Student: An arginine stands beside a patch of leucines and isoleucines on CbpM, a chaperone modulator from Algoriphagus. How does an 86-residue minibinder meet such a site?

The target: MEEQKLILVETVCTHYQLQFSFIEQLEEVGLISLVRENEVVFISEEKVSDLEKVLRLHEELNVNLEGIDIILNLLNKVGSLQSELDEAKKKLQWYSGEL

The starting binder: SSSARARRFREAFSREQIESLGERVATRLLDYLEHDDSPDDDDLRDQIRRYYRAFDGGDEDDLDEKIEILLKLLALFVNIPPVRSS

Here is the predicted structure of the unmutated complex.
């Protein structure tokens, strides 16, 4: 397990303009994991990118949370093939130095 | 397997939802790339257009094929962050 950096869920809710109850729904479905210490709720910094994917699917494509869970689960099964293409996706960032 | 993926997807989404989702995801992807003149983005836009053409104008009787194309569009969608302005 890598070192975990935690972000206050309250900060995340403010940044993305989310209700706390929505975060609880994501946890209930299994789309995110929360860490609770001393009555304070955190999310791992690593999981913020997963939250952003959920938000894009939910708000831009109008997919409900159950559908999002199915989509992300199916896409995750090709994750090993995606890691081989990871260098190709980083190519999109390389051309910023040419301009 | 591909059959299992398509069946799982059909259990969660109606045909109407699948069709609408395909149109929306392709539209959003092309919109993300509209303001970028990069040659790599031209190739990506062409690929998205080909996927959507195959999705929209192909064999309507093969819903499983449409679902597999949709999953390719969704994979691109979740892995390409939005770019609004430069």
């Amino acid at each position: 397990m890598e070192e975990q950096k935690l972000i206050l869920v309250e900060t995340v809710c403010t940044h993305y303009q989310l209700q706390f109850s929505f975060i609880e729904q994501l946890e209930e479905v299994g789309l995110i994991s929360l860490v609770r210490e001393n009555e304070v709720v955190f999310i791992s910094e690593e999981k913020v990118s997963d939250l952003e994917k959920v938000l894009r699917l939910h708000e831009e494509l109008n997919v409900n949370l159950e559908g999002i869970d199915i989509i992300l689960n199916l896409l995750n099964k090709v994750g090993s093939l995606q890691s081989e293409l990871d260098e190709a996706k980083k190519k999109l960032q390389w051309y910023s130095g040419e301009l | 397997s591909s059959s299992a993926r398509a069946r799982r997807f059909r259990e969660a989404f109606s045909r109407e939802q699948i069709e609408s989702l395909g149109e929306r995801v392709a539209t959003r992807l092309l919109d993300y790339l509209e303001h970028d003149d990069s040659p790599d983005d031209d190739d990506l836009r062409d690929q998205i257009r080909r996927y959507y053409r195959a999705f929209d104008g192909g064999d309507e009787d093969d819903l499983d094929e449409k679902i597999e194309i949709l999953l390719k569009l969704l994979a691109l969608f979740v892995n390409i962050p939005p770019v609004r302005s430069s």

Tutor: That arginine, the target's Arg56, hydrogen-bonds to the binder's backbone at Phe77 and Ile80. The binder's helices 1, 2 and 4 cover the greasy patch, which includes the target's Leu57, Leu61, Ile71, Leu74 and Leu75. Every structure and binding outcome here is computed, and none is measured.

Student: What does the first trial, Y32H/F77M, do to the binder's helices 2 and 4?

Tutor: It is predicted to impair binding severely. The binder's Phe77 lies against the target's Arg56, Leu57, Glu60 and Leu61. Methionine loses Leu57 and the backbone bond to Arg56, suggesting that a broad ring fits better than a flexible chain. Position 32 makes no lasting contact either way, but may contribute.

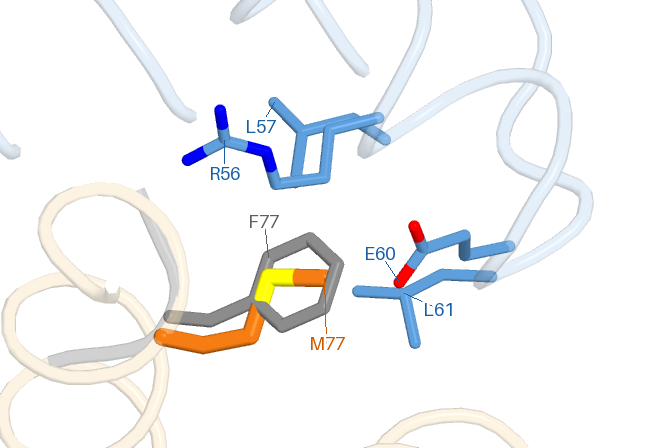
F77M beside the target's Arg56, Leu57, Glu60 and Leu61, with the old side chain gray, the new one orange and target residues blue. Throughout, dashed lines are the polar contacts of just the one model drawn; the description keeps to bonds found in a majority of the models.

Student: And V25Y/R28K, both in helix 2?

Tutor: Predicted binding is greatly impaired, and no reliable docked arrangement emerges. The binder's Val25 originally rests on the target's Leu61, while its Arg28 only grazes Glu60 and Leu61. Tyrosine may be too large for the valine's space, though this trial cannot separate the replacements.

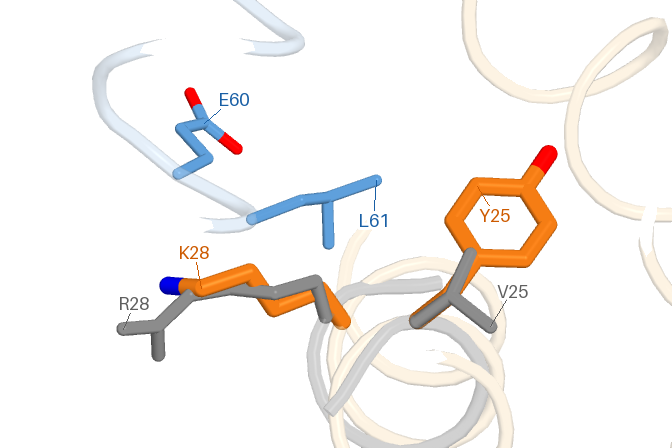
V25Y/R28K near the target's Glu60 and Leu61.

Student: What about R28K/D36V, pairing that lysine with a loop replacement?

Tutor: Predicted binding is essentially unchanged. Lysine settles against the target's Glu60, position 36 stays off the interface, and the binder's Arg5 picks up the target's Val78. Since lysine is tolerated here, V25Y is the likelier cause of the previous outcome.

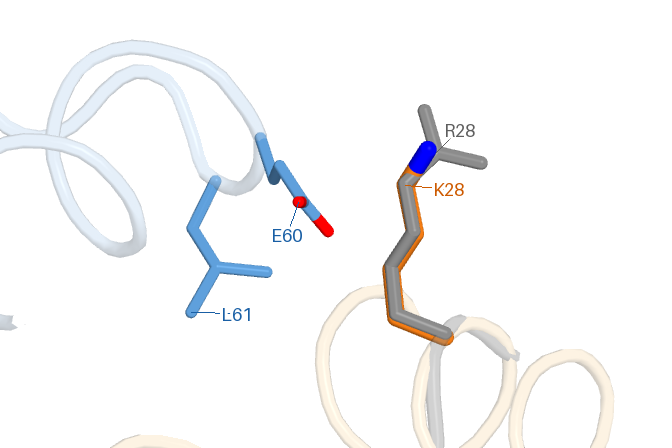
R28K near the target's Glu60 and Leu61.

Student: How does L74K/V78A/R84H fare, in helix 4 and the tail?

Tutor: It is predicted to impair binding heavily, leaving the placement uncertain. The binder's Leu74 had touched the target's Ile71, and its Val78 the target's Lys53, Leu57 and Leu75; position 84 had no stable contact. Adding charge to this greasy surface while shrinking a neighbor probably undermines the packing.

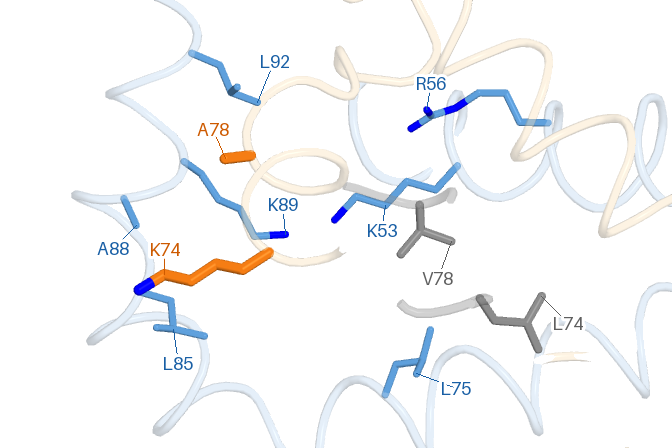
L74K/V78A laid onto the earlier design's pose, with the target's Lys53, Arg56 and Leu75 among the residues drawn.

Student: And L21F/R28K in helix 2?

Tutor: Binding is predicted to stay about level. Position 21 trades the target's Leu61 for Val63, and lysine forms a salt bridge with its Glu60. The binder's Arg5 gains the target's Val78, while the binder's Leu74 loses the target's Ile71. The gains and losses may cancel, and the starting design remains the running best.

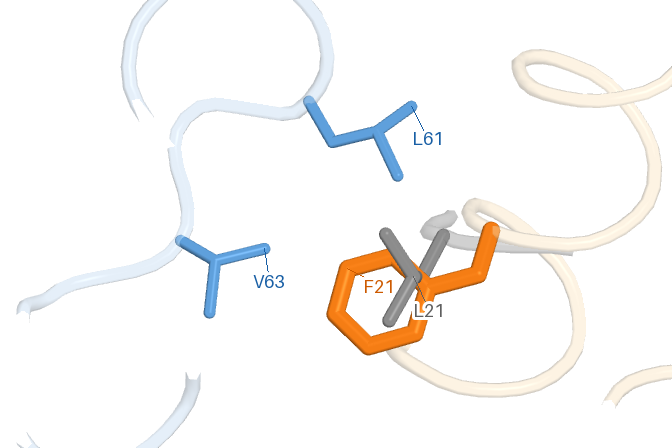
L21F near the target's Leu61 and Val63.

Student: What comes of R5I/A6V/A75F, in helices 1 and 4?

Tutor: This is predicted to improve binding and becomes the running best. Where the binder's Arg5 met only the target's Leu74, isoleucine also reaches Lys77 and Val78. Phenylalanine covers the target's Leu75, which alanine scarcely reached, while position 6 makes no lasting contact. The binder's Leu74 also gains that leucine, and its Tyr32 meets the target's Glu60. Broader nonpolar coverage is a plausible reason, but no replacement can be credited alone.

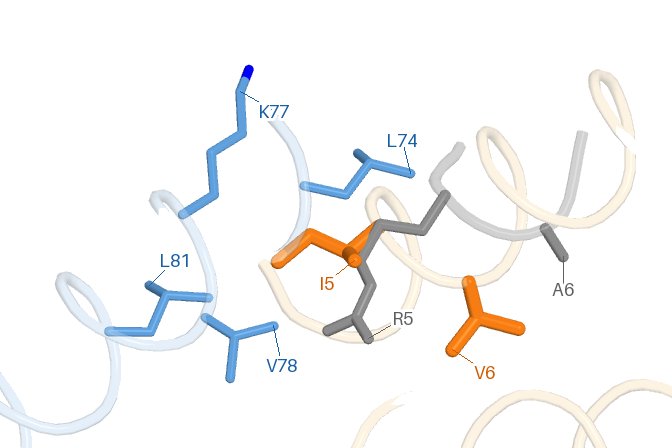
R5I/A6V near the target's Leu74, Lys77, Val78 and Leu81.

Student: Building on that, what does A12V/R24N/L74M do across helices 1, 2 and 4?

Tutor: It is predicted to impair binding sharply. Position 12 keeps its contact with the target's Ile70. The binder's Arg24 had lain along the target's Leu61 and hydrogen-bonded to the backbone of Glu60; asparagine, presumably too short, loses the bond and hardly reaches Leu61. Methionine keeps the target's Ile71 but gives up Leu75.

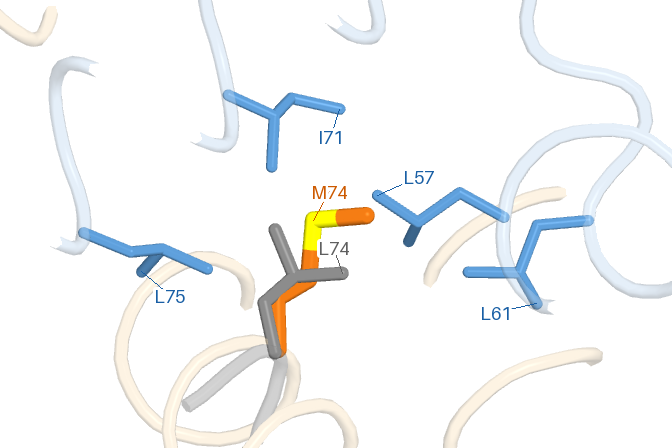
L74M near the target's Leu57, Leu61, Ile71 and Leu75.

Student: And F9L/F77Q/V78I, in helices 1 and 4?

Tutor: Predicted binding is badly impaired. Position 9 still meets the target's Leu74, and isoleucine retains the valine's partners and adds a backbone bond to Arg56. Glutamine hydrogen-bonds to the target's Glu60 but no longer packs against Arg56, Leu57 or Glu60. The binder's Arg28 also approaches the like-charged Arg56. New hydrogen bonds apparently cannot make up for lost aromatic surface.

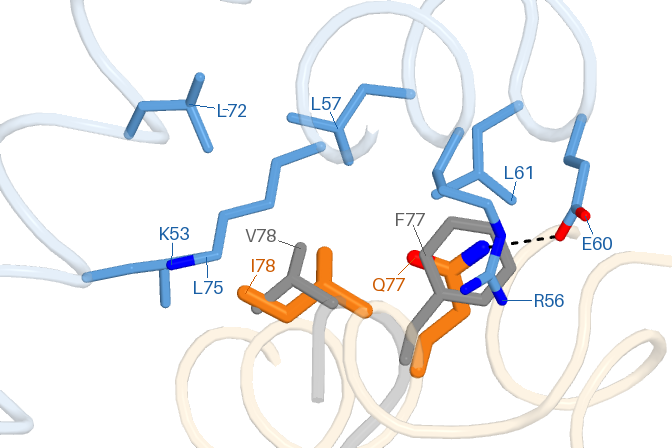
F77Q/V78I near the target's Lys53, Arg56, Leu57, Glu60 and Leu61.

Student: What about S1Y/R8E/V83Y, in helix 1 and at both ends?

Tutor: A large impairment of binding is predicted. Glutamate at 8 keeps the target's Leu74 and turns a like-charge encounter with its Lys77 into a salt bridge. Position 1 only brushes the target, shifting from Leu81 to Val78, and position 83 stays clear. These contacts do not explain the loss.

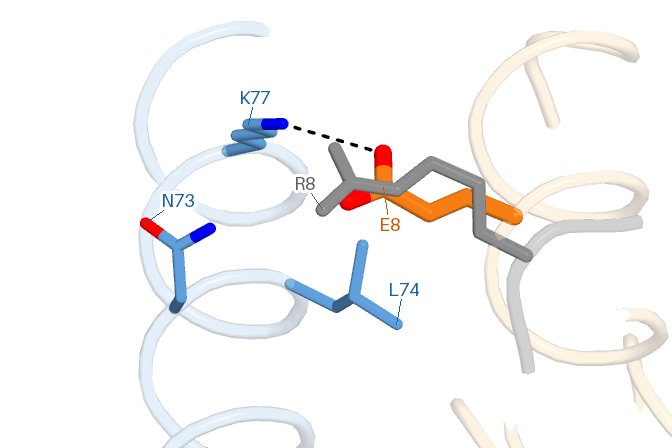
R8E near the target's Asn73, Leu74 and Lys77.

Student: And D41N/I48V/E65R, in a loop and helices 3 and 4?

Tutor: No appreciable change in binding is predicted. None of these positions holds a contact with the target, before or after. The binder's Tyr32 loses the target's Glu60, so that contact seems dispensable.

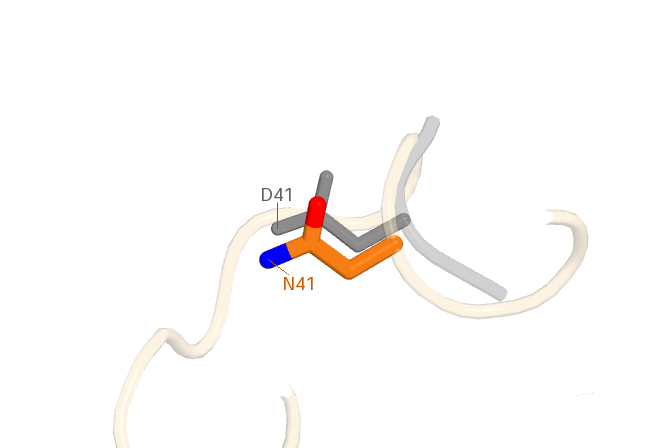
D41N, with no target residue close enough to be drawn.

Student: How does R8W/F75I turn out, in helices 1 and 4?

Tutor: It is predicted to impair binding greatly. Tryptophan keeps the target's Leu74 and removes the like charge near Lys77, while isoleucine touches the target's Leu75 and Val78. However, the binder's Phe77 loses its backbone bond to the target's Arg56, perhaps because the fit shifts. Both trials replacing the binder's Arg8 fare poorly, though neither isolates it.

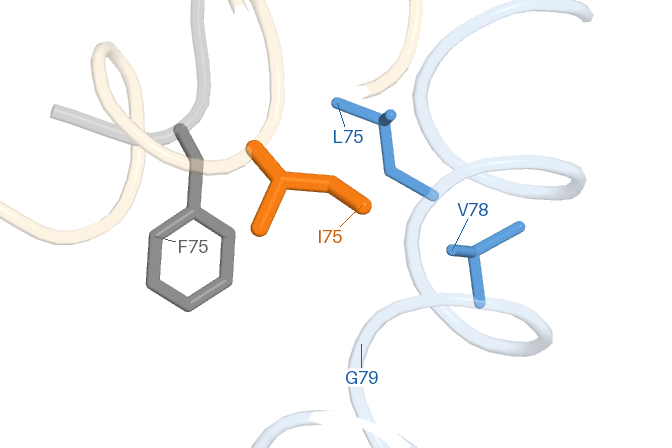
F75I near the target's Leu75, Val78 and Gly79.

Student: What happens with F13Q/I80E, both in loops?

Tutor: Binding is predicted to be much impaired. The binder's Phe13 covers the target's Gly67 and Ile71, whereas glutamine only skims Gly67. A glycine leaves room on a helix that a flat ring probably fills well. Glutamate at 80 loses the backbone bond to the target's Arg56, despite its complementary charge, and the binder's Arg8 slips off the target's Leu74.

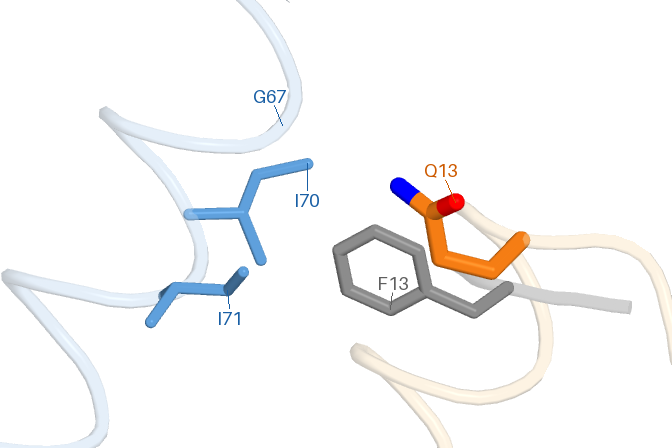
F13Q near the target's Gly67, Ile70 and Ile71.

Student: And V25W/L74V/V78S, in helices 2 and 4?

Tutor: These are predicted to impair binding drastically, with no dependable placement on the target. The original side chains covered the target's Lys53, Leu57, Leu61, Ile71 and Leu75. Tryptophan may crowd Leu61, while the smaller valine and polar serine may leave nonpolar surface poorly covered.

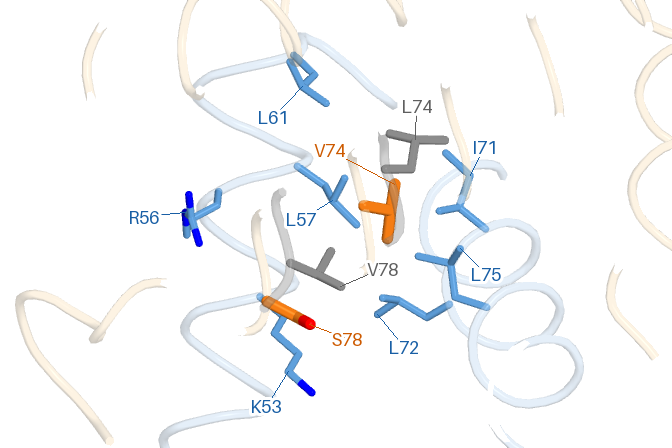
L74V/V78S laid onto the earlier design's pose, near the target's Lys53, Leu57, Ile71 and Leu75.

Student: What does S2A/F75W do in helices 1 and 4?

Tutor: It leaves predicted binding much as it was. Position 2 still only grazes the target's Leu81. Tryptophan exchanges the target's Leu75 for Val78 and Gln82, suggesting that this edge has room for a larger ring.

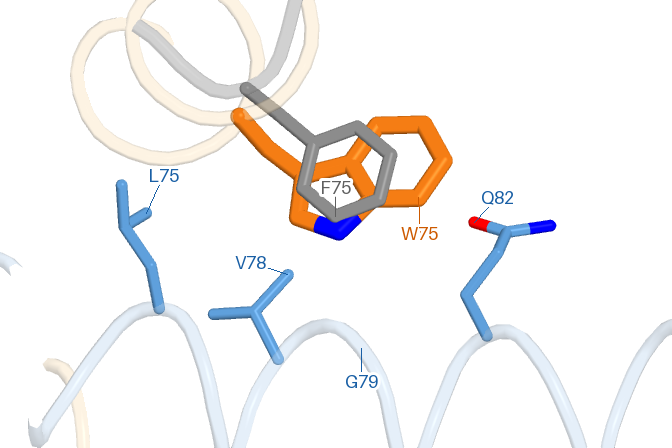
F75W near the target's Leu75, Val78, Gly79 and Gln82.

Student: And F9Y/L71Y, in the same helices?

Tutor: The pair is predicted to impair binding, though less drastically than the other setbacks. Position 9 stays on the target's Leu74, and position 71, formerly just brushing its Leu75, now presses on Leu75 and Val78. Meanwhile the binder's Ile5 loses the target's Lys77, and the binder's Leu74 loses the target's Leu75. The added bulk may displace existing packing.

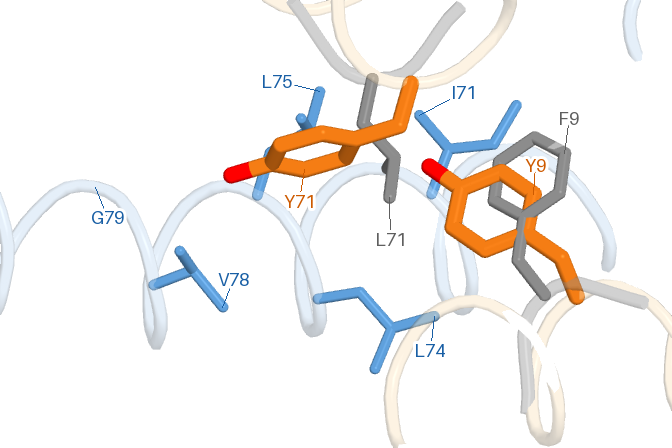
F9Y/L71Y near the target's Ile71, Leu74, Leu75 and Val78.

Student: What about L76K/V83D, in helix 4 and the tail?

Tutor: Predicted binding improves, and this becomes the running best. Neither position has a lasting target contact before or after, and the binder's Tyr32 and Leu74 lose the target's Glu60 and Ile71, respectively. The contacts offer no explanation. Charged side chains may simply suit these positions better, if they face solvent.

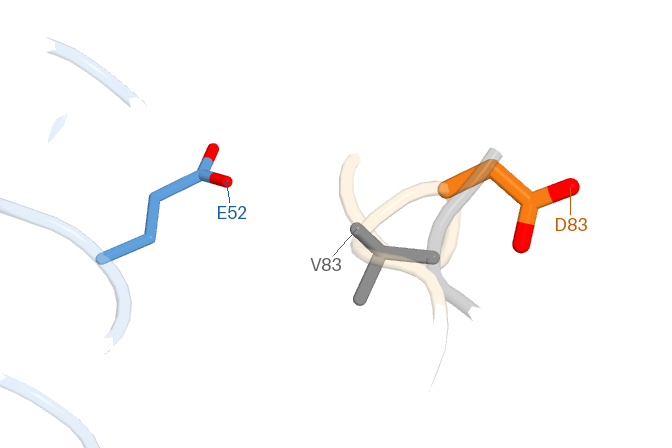
V83D near the target's Glu52.

Student: And V25K/R28N/L74I, in helices 2 and 4?

Tutor: It is predicted to impair binding profoundly, and the docking becomes unreliable. In the running best, the binder's Val25 rests on the target's Leu61, its Arg28 forms a salt bridge with Glu60, and its Leu74 meets the target's Leu75. Lysine brings charge to a greasy contact, asparagine cannot form that salt bridge, and isoleucine changes the branching. Any of these could matter.

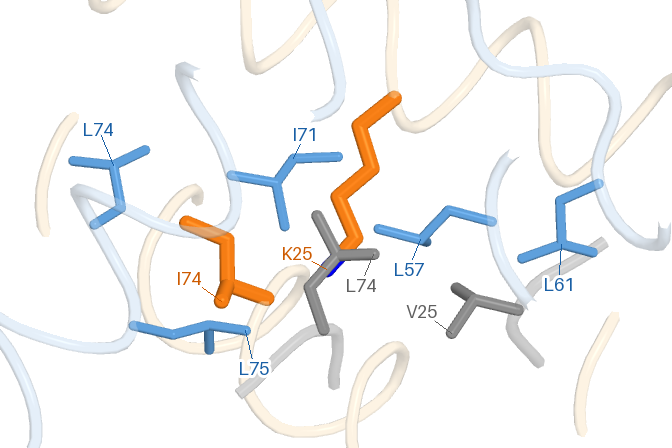
V25K/L74I near the target's Leu57, Leu61, Ile71, Leu74 and Leu75.

Student: Which design comes out best overall?

Tutor: The one carrying R5I/A6V/A75F/L76K/V83D. It is predicted to improve binding greatly over the start, with a confidently modelled interface.

Its sequence: SSSAIVRRFREAFSREQIESLGERVATRLLDYLEHDDSPDDDDLRDQIRRYYRAFDGGDEDDLDEKIEILLKLLFKFVNIPPDRSS

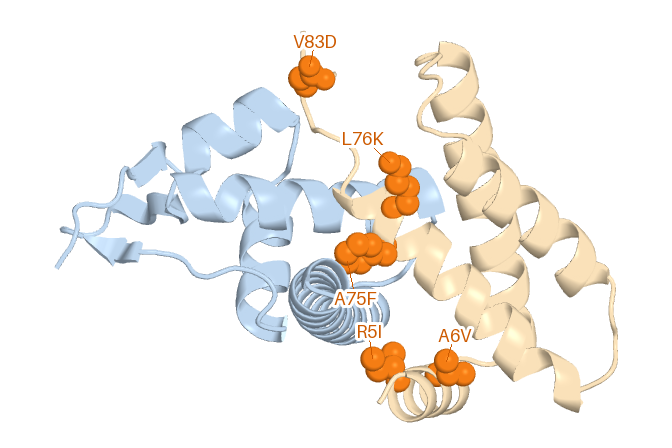
The final complex, with the target pale blue, the binder pale orange and side chains that differ from the start as orange spheres.

Student: So what does this target want from a binder?

Tutor: The predictions favor close nonpolar packing with polar contacts at its edge. The binder's Phe77 and Val78 together cover the target's Lys53, Arg56, Leu57, Glu60, Leu61 and Leu75, while the binder's backbone at 77, 78, 80 and 81 hydrogen-bonds to Arg56. The target's Leu61 is also served by a hydrophobic residue at binder position 21, long Arg24 and compact Val25, and its Glu60 by arginine or lysine at 28.

Along the target's other helix, the favored binder places Phe13 over Gly67, Ile70 and Ile71, and Ile5, Arg8 and Phe9 against Leu74. The binder's Leu74 meets the target's Leu75, with an aromatic ring at binder position 75 alongside. Charged residues at 76 and 83 are favored as a pair.

The predictions disfavor bulk or charge at binder position 25, loss of the rings at 13 and 77, and replacement of leucine at 74 or valine at 78, although all of these were tried alongside other replacements. They give no support to trading nonpolar packing for an extra hydrogen bond or salt bridge.